# Shaping a minibinder against an EVE domain protein

The starting design is a 64-residue minibinder that sets two helices, a loop and a short third helix against its target, an EVE domain-containing protein from an Actinomycetes bacterium.

Target sequence: MASRSKTAPQRRRLKTQMPKATTWVLTSSPDNHTATRETGFTVIGLKERNRKRAERIEPGDRIVLYLTKEMTFGGSITVTGEMYEDRKKIWPGKPGNPDPYPWRFPTEPEVEIDPESHVPAEKLKDKMQHILKWPVDHWKLAFQGQIREVSDADAKLLLKELRAASRG

Starting design: MTPEERAEEALERIEALLDILQPNPGDPEVAGARKALAKVAVRLIAIFGEDDSEAFLTESDLNQ

Here is the predicted structure of the unmutated complex.
């Protein structure tokens, strides 16, 4: 009856050997970044409309934190578990409203940077391919929207700068 | 869909067009097309507004 058990486990190991985690850049306000820091960088949340992108985030992925208004990179975190839905209030929004970020991921800090040492994005605007796709006079548009994937080359540039800033 | 959500959708499509065009600094038609797409993006933000967490364009950016 149950005599066909010899094929499944080895085929699944090939998928688990995919080499690289994806790097994402998460755009948030300074107030939202502060709220994330107050959790110990243990959770992020994505907007309802970003459900499809949220579904592509996997444990082991890196998230680099971009702060609007400051126009800085404020560190990196690692995703440690699968997406879950939760609307418990964590991030500031309009008083009385539910939390606007239902697609959540558990995380842990990777590179922590003191707030006074955040890395200006302008330092990387002529190097990051994600920024360079926009005309130079409009480079800030690269960070419109909440989240996007970046190339391995961009991830390398970001991590170099973040690690240098964390030592300062 | 709110006006801000419509702007975000349109900006995603503008970004996809920039990805298709690829930068080509030696081709003024490509450079011009990329600049035109960026100007439309700025105008959409001026028309529909920014999400409160993304108010990152200056008055100068909006008046270009």
């Amino acid at each position: 009856m149950a005599s066909r058990s010899k094929t499944a486990p080895q085929r699944r190991r090939l998928k688990t050997q995919m080499p690289k985690a994806t790097t994402w850049v998460l755009t948030s306000s300074p107030d939202n970044h502060t709220a994330t820091r107050e959790t110990g960088f243990t959770v992020i949340g994505l907007k309802e409309r970003n459900r499809k992108r949220a579904e592509r985030i996997e444990p082991g992925d890196r998230i680099v934190l971009y702060l609007t208004k400051e126009m800085t990179f404020g560190g990196s975190i690692t995703v440690t578990g699968e997406m879950y839905e939760d609307r418990k209030k964590i991030w500031p929004g309009k008083p009385g409203n539910p939390d606007p970020y239902p697609w959540r991921f558990p995380t842990e800090p990777e590179v922590e940077i003191d707030p006074e040492s955040h890395v200006p994005a302008e330092k990387l605007k002529d190097k990051m391919q994600h920024i360079l796709k926009w005309p130079v006079d409009h480079w800030k548009l690269a960070f419109q929207g909440q989240i996007r994937e970046v190339s391995d080359a961009d991830a390398k540039l970001l991590l170099k700068e973040l690690r240098a800033a964390s030592r300062g | 869909m709110t006006p801000e959500e419509r702007a975000e959708e349109a900006l995603e499509r503008i970004e996809a067009l920039l990805d298709i065009l690829q930068p080509n600094p030696g081709d003024p038609e490509v450079a011009g097309a990329r600049k035109a797409l960026a100007k439309v993006a700025v105008r959409l933000i001026a028309i529909f507004g920014e999400d409160d967490s993304e108010a990152f364009l200056t008055e100068s950016d909006l008046n270009q």

Acidic residues on the binder's first helix form salt bridges with target Lys47, Arg49, Arg53 and Lys133, while Ile14 and Leu18 rest against target Trp134. The second helix covers target Pro135, His138 and Leu141. The binder's loop reaches target Lys47, Lys140 and Gln144, and Asp61 in the third helix pairs with target Lys140.

All structures and binding effects here are model predictions, and experiments might show otherwise. Each design is made from the running best, initially the starting design, and compared with it.

## The helices and the target's Trp134 patch

Q: What do Arg34His, Lys35Tyr and Ala38Ser do to the second helix?

A: They are predicted to be damaging and are dropped. Tyr35 gains a hydrogen bond to target Asp137, but His34 loses arginine's bond to the target Leu132 backbone, and Ser38 trades target His138 for Trp134. The binder also shifts, so no single mutation can be blamed.

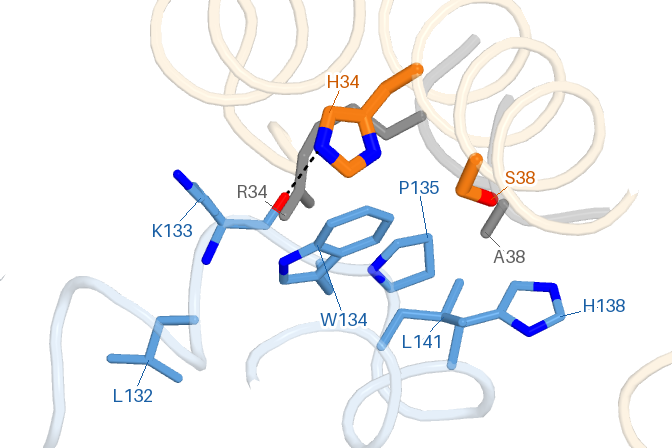
Arg34His and Ala38Ser near target Lys133, Trp134 and Pro135, with old side chains gray, new ones orange and target residues blue. Here and below, any dashes link polar atoms that lie close in one sampled model; the discussion ignores those that don't recur across predictions.

Q: How does a design with Ile14Thr, Glu54Gln and Asp61Glu fare?

A: The combination is predicted to be tolerated, leaving the running best unchanged. Thr14 leaves target Trp134, and positions 54 and 61 lose their salt bridges to target Lys47 and Lys140. New contacts in a shifted pose may compensate, including Gln54 against target Lys69.

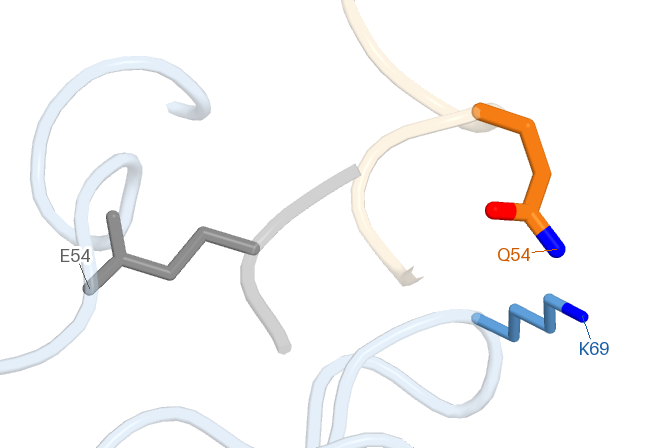
Glu54Gln beside target Lys69, with the old binder overlaid on the new pose.

Q: What follows from Leu18Met, Asp19Glu and Arg34Met?

A: This design is a better predicted binder and becomes the running best. On the first helix, flexible Met18 reaches target Pro135 as well as Trp134, and the longer Glu19 lies along target Lys133 while keeping the salt bridge. These gains plausibly outweigh the loss of Arg34's hydrogen bonds to the target backbone.

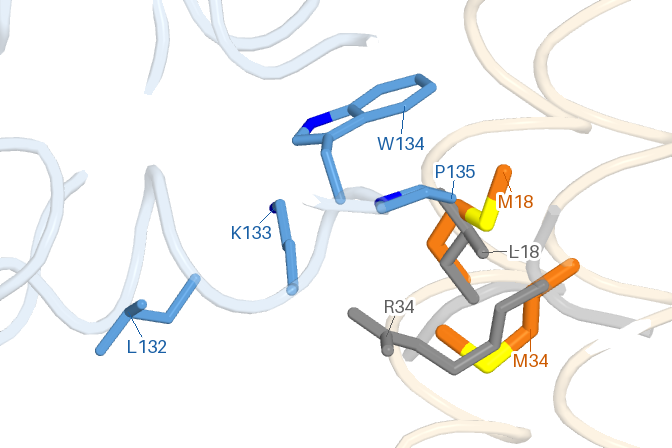
Leu18Met and Arg34Met near target Lys133, Trp134 and Pro135.

## The loop and the helices beside it

Q: What does Ser53Pro do in the binder's loop?

A: It is predicted to be advantageous and is carried forward. Neither residue contacts the target steadily, but nearby Glu50, Ala55 and Leu57 gain contacts with target Arg49, Thr68 and Lys140, respectively. Proline restricts the backbone, so it may hold the loop in a useful shape.

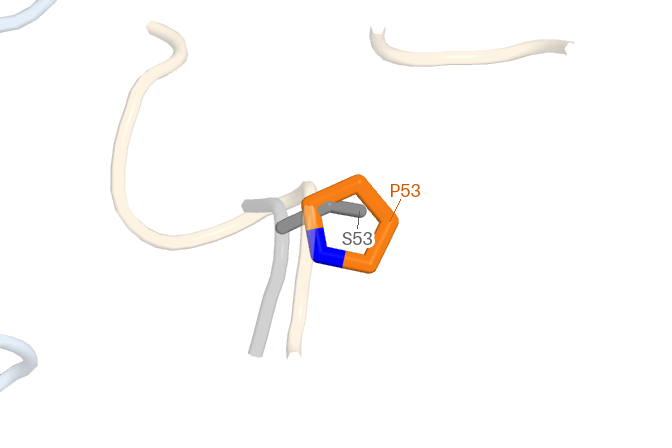
Ser53Pro, with no target residue close enough to draw.

Q: How do Ala36Lys, Glu50Ala and Phe56Tyr fare together?

A: They give a poorer predicted binder and are set aside. Position 36 stays off the target. In the loop, Ala50 cannot keep the salt bridge to target Arg49, and Tyr56 retains target Thr68, Phe143 and Gln144 but loses Thr27. Either loss could contribute.

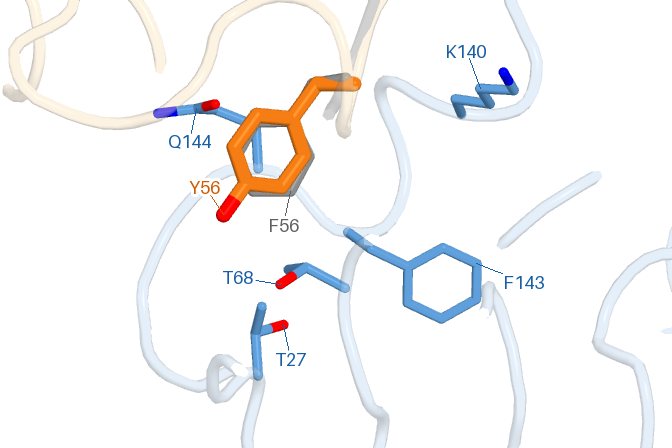
Phe56Tyr among target Thr27, Thr68, Phe143 and Gln144.

Q: What is the effect of Ile45Ser in the second helix?

A: The mutation is predicted to be damaging, so Ile45 stays. Isoleucine packs against target Gln144, which the small, polar serine only grazes. Binder Phe56 also loses target Thr27 and Thr68, suggesting that nonpolar bulk at 45 helps support the loop.

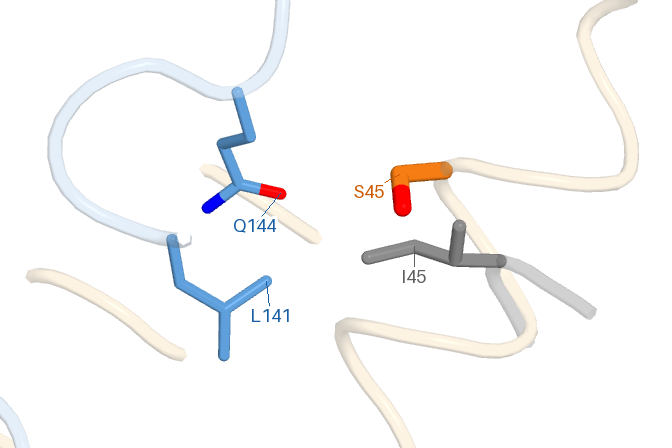
Ile45Ser near target Leu141 and Gln144.

Q: What happens with Ala41Gly, Ile45Met and Asp51Lys?

A: The result is a far poorer predicted binder and is discarded. Gly41 loses a faint contact with target Leu141, Met45 leaves target Gln144, and Lys51 replaces a salt bridge to target Lys47 with a like charge. Glycine may also loosen the helix, but these effects cannot be separated.

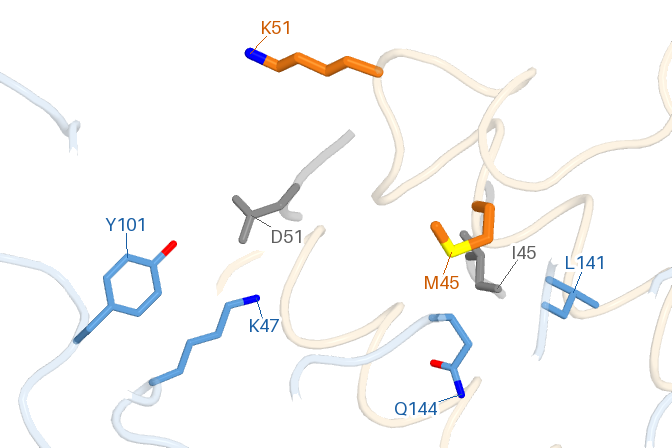
Ile45Met and Asp51Lys near target Lys47, Leu141 and Gln144.

Q: And Glu8Lys, Glu15Leu and Lys39Ala?

A: These are predicted to be severely damaging and are not kept. The first helix loses salt bridges from position 8 to target Arg49 and from 15 to target Lys133, and the pose shifts. Leu15 still meets target Trp134, while Ala39 gives up only a glancing contact. Stripping acids from this basic surface is the likeliest problem.

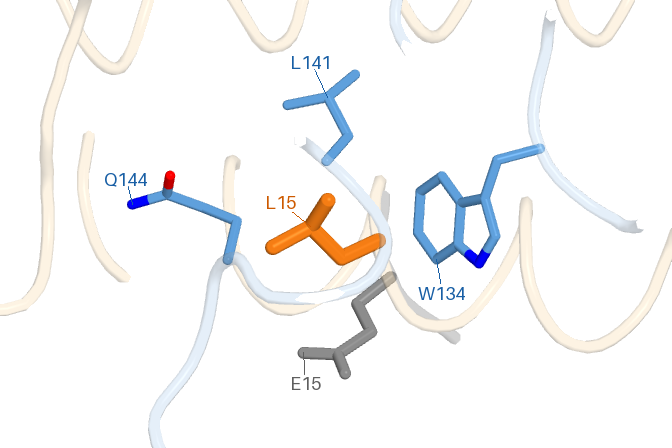
Glu15Leu near target Trp134 and Gln144, with the old binder overlaid on the new pose.

Q: What do Gln22Ser, Ala38Gly and Glu50Tyr bring?

A: They make a much poorer predicted binder, and the running best stands. Ser22 still touches target Lys133, and Tyr50 exchanges the salt bridge to target Arg49 for a hydrogen bond to Gln144. Gly38 lacks the methyl group that sat against target Pro135 and His138, which may weaken both the packing and the helix.

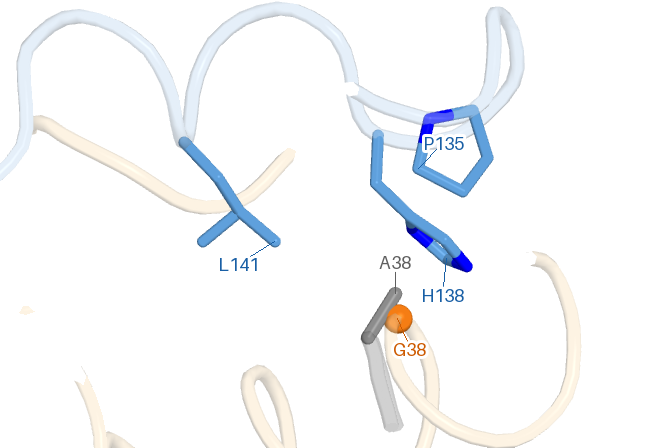
Ala38Gly near target Pro135, His138 and Leu141.

Q: What does Ala36Lys do alone?

A: It is predicted to be tolerated but is not carried forward. Neither side chain at this second-helix position has a steady target contact. The earlier setback involving Ala36Lys therefore probably comes from Glu50Ala, Phe56Tyr or both.

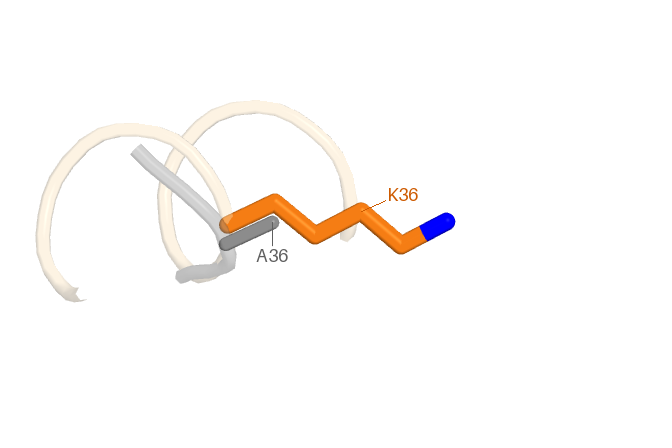
Ala36Lys, with no target residue within drawing range.

Q: How do Arg13Gly, Ala55Tyr and Phe56Tyr affect the design?

A: Together they are predicted to be advantageous, giving a new running best. Position 13 remains off the target, but the pose shifts. Tyr55 lies against target Gln144 and Gly145, where alanine touched Thr68. Tyr56 packs against target Thr68 and Lys69 and makes a backbone hydrogen bond with Gln144. Binder Asp52 takes over the salt bridges to target Lys47 and Arg49. Since Phe56Tyr also appears in a poorer design, its value may depend on its neighbours.

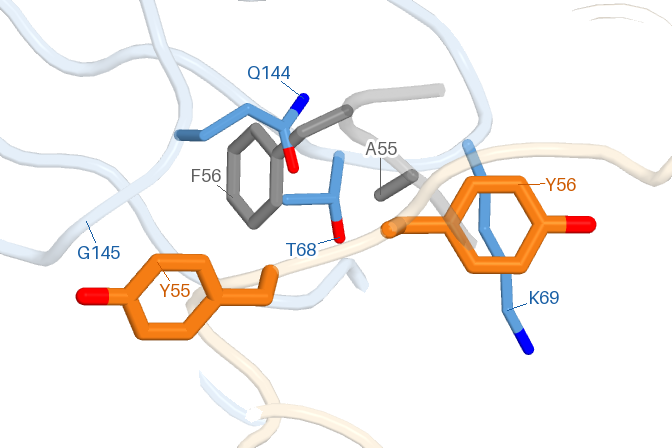
Ala55Tyr and Phe56Tyr near target Thr68, Lys69, Gln144 and Gly145, with the old binder overlaid on the new pose.

## Salt bridges and helix packing

Q: What comes of Glu15Asp, Glu19Ala and Leu57Gln?

A: This far poorer predicted binder is dropped. Asp15 keeps the salt bridge to target Lys133 but no longer lies along that side chain, and Ala19 loses both its bridge and its packing there. In the loop, Gln57 hardly reaches target Gln144, which leucine covered. Both sites may contribute.

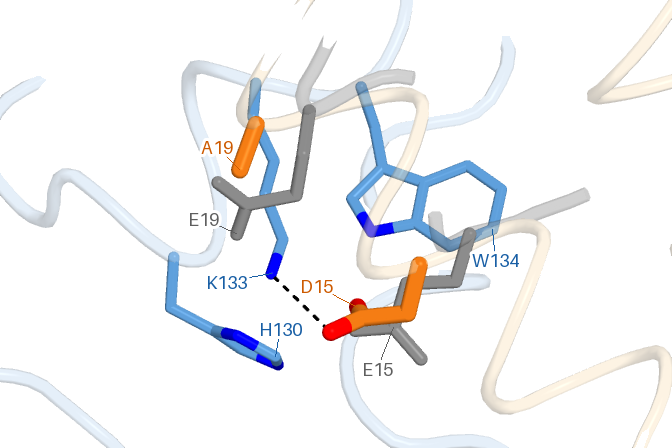
Glu15Asp and Glu19Ala near target Lys133 and Trp134.

Q: What does Asp61Asn do in the third helix?

A: It is predicted to be severely damaging, so Asp61 stays. Asparagine is similar in size but neutral, and both the salt bridge and the packing with target Lys140 disappear. The earlier Asp61Glu design also loses this bridge yet is tolerated, so negative charge here may matter more than the exact pairing, although that design differs elsewhere too.

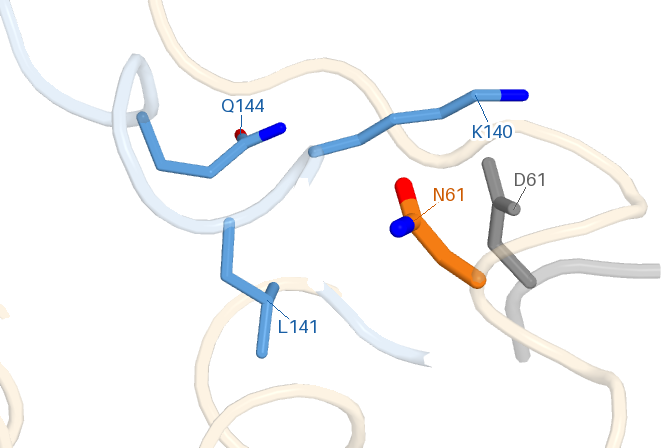
Asp61Asn near target Lys140, Leu141 and Gln144.

Q: How does Glu15Gly fare in the first helix?

A: It yields a poorer predicted binder and is not kept. Glutamate offers a charge to target Lys133 and a carbon chain to both Lys133 and Trp134. Glycine supplies neither, which probably explains the decline.

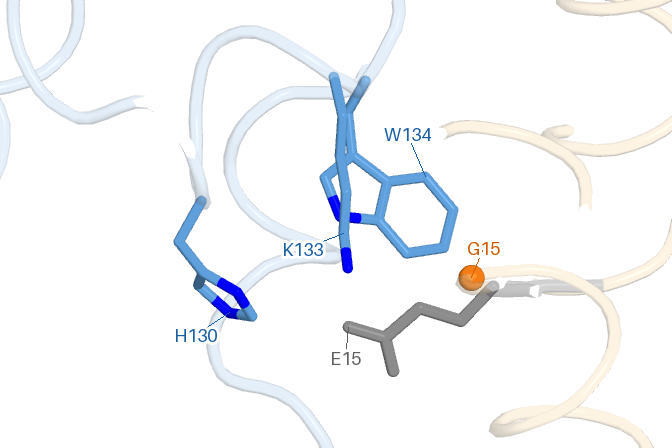
Glu15Gly near target Lys133 and Trp134.

Q: What is the effect of Met18Trp?

A: The mutation is predicted to be highly damaging, and Met18 remains. Methionine touches target Lys133, Trp134 and Pro135, whereas tryptophan meets only Trp134. Binder Ile14 and Glu19 also lose packing, suggesting that the rigid ring fits poorly and disturbs its neighbours.

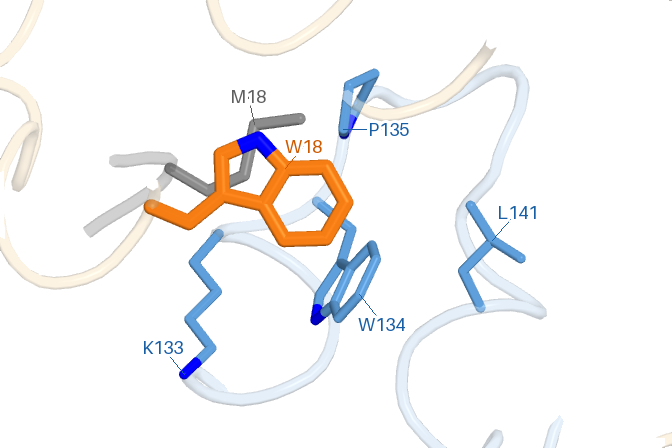
Met18Trp against target Lys133, Trp134 and Pro135.

Q: What about Glu8Asp?

A: It is predicted to be tolerated, and the running best retains Glu8. The shorter acid preserves both the packing and the salt bridge with target Arg49, so side-chain length seems to matter little here.

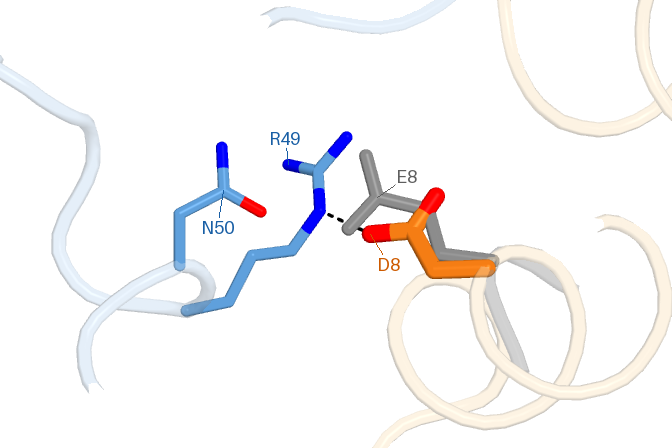
Glu8Asp beside target Arg49 and Asn50.

Q: What happens when Met18Leu restores the starting residue?

A: The design is a poorer predicted binder, so methionine stays. Branched leucine reaches only target Trp134, and binder Ile14 and Glu15 lose their hold on that ring. With both leucine and tryptophan falling short, methionine's slender, flexible chain appears to suit this patch.

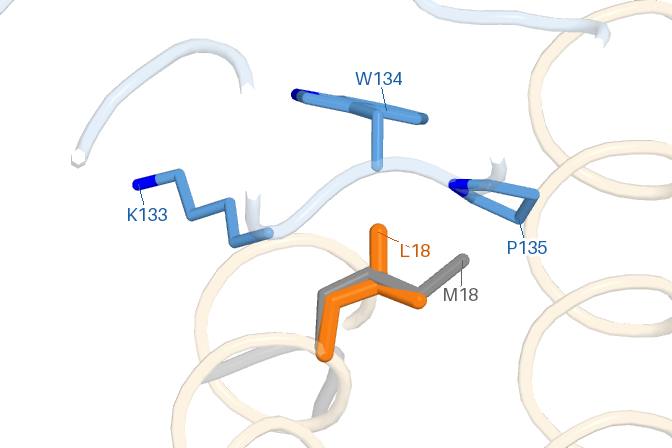
Met18Leu against target Lys133, Trp134 and Pro135.

Q: What does Ile45Val do in the second helix?

A: It is predicted to be advantageous and is kept. Valine still packs against target Gln144, while binder Ala41 gains target Trp134 and Asp51 gains a backbone hydrogen bond with target Lys47. Losing one carbon may let the binder settle closer while preserving the nonpolar contact that serine gives up.

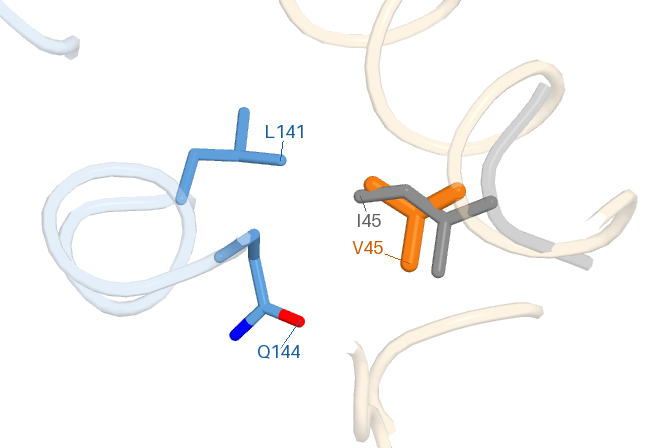
Ile45Val near target Leu141 and Gln144.

## What the target wants

The overall best design carries Arg13Gly, Leu18Met, Asp19Glu, Arg34Met, Ile45Val, Ser53Pro, Ala55Tyr and Phe56Tyr. It is a far better predicted binder than the start, with a confidently modelled interface.

Final design: MTPEERAEEALEGIEALMEILQPNPGDPEVAGAMKALAKVAVRLVAIFGEDDPEYYLTESDLNQ

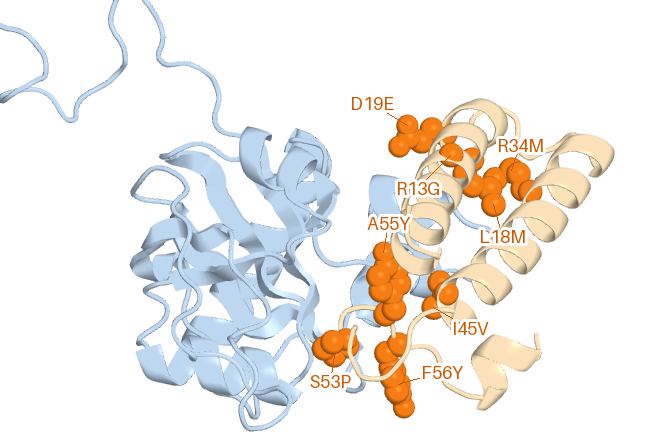
The final complex, with the target pale blue, the binder pale orange and side chains that differ from the start as orange spheres.

The predictions favor acids facing the target's basic residues: Glu or Asp at binder position 8 for Arg49, glutamates at 15 and 19 for Lys133, and Asp61 for Lys140. Binder Glu12 also pairs with target Arg53, and Asp52 and Glu54 with target Lys47.

For packing, they favor flexible Met18 across target Lys133, Trp134 and Pro135, and compact, nonpolar Val45 against target Gln144, with binder Ala38 and Ala41 retained between them. The favored loop has Pro53, probably for shape, and tyrosines at 55 and 56 spanning target Thr68, Lys69, Gln144 and Gly145, though the tyrosines are supported only in combination.

The predictions argue against Asn61, Gly15, Ser45, and Trp or Leu at 18. Less directly, since these come from combined mutations, they discourage lysines facing target Lys47 or Arg49 and glycines on the second helix's contact face.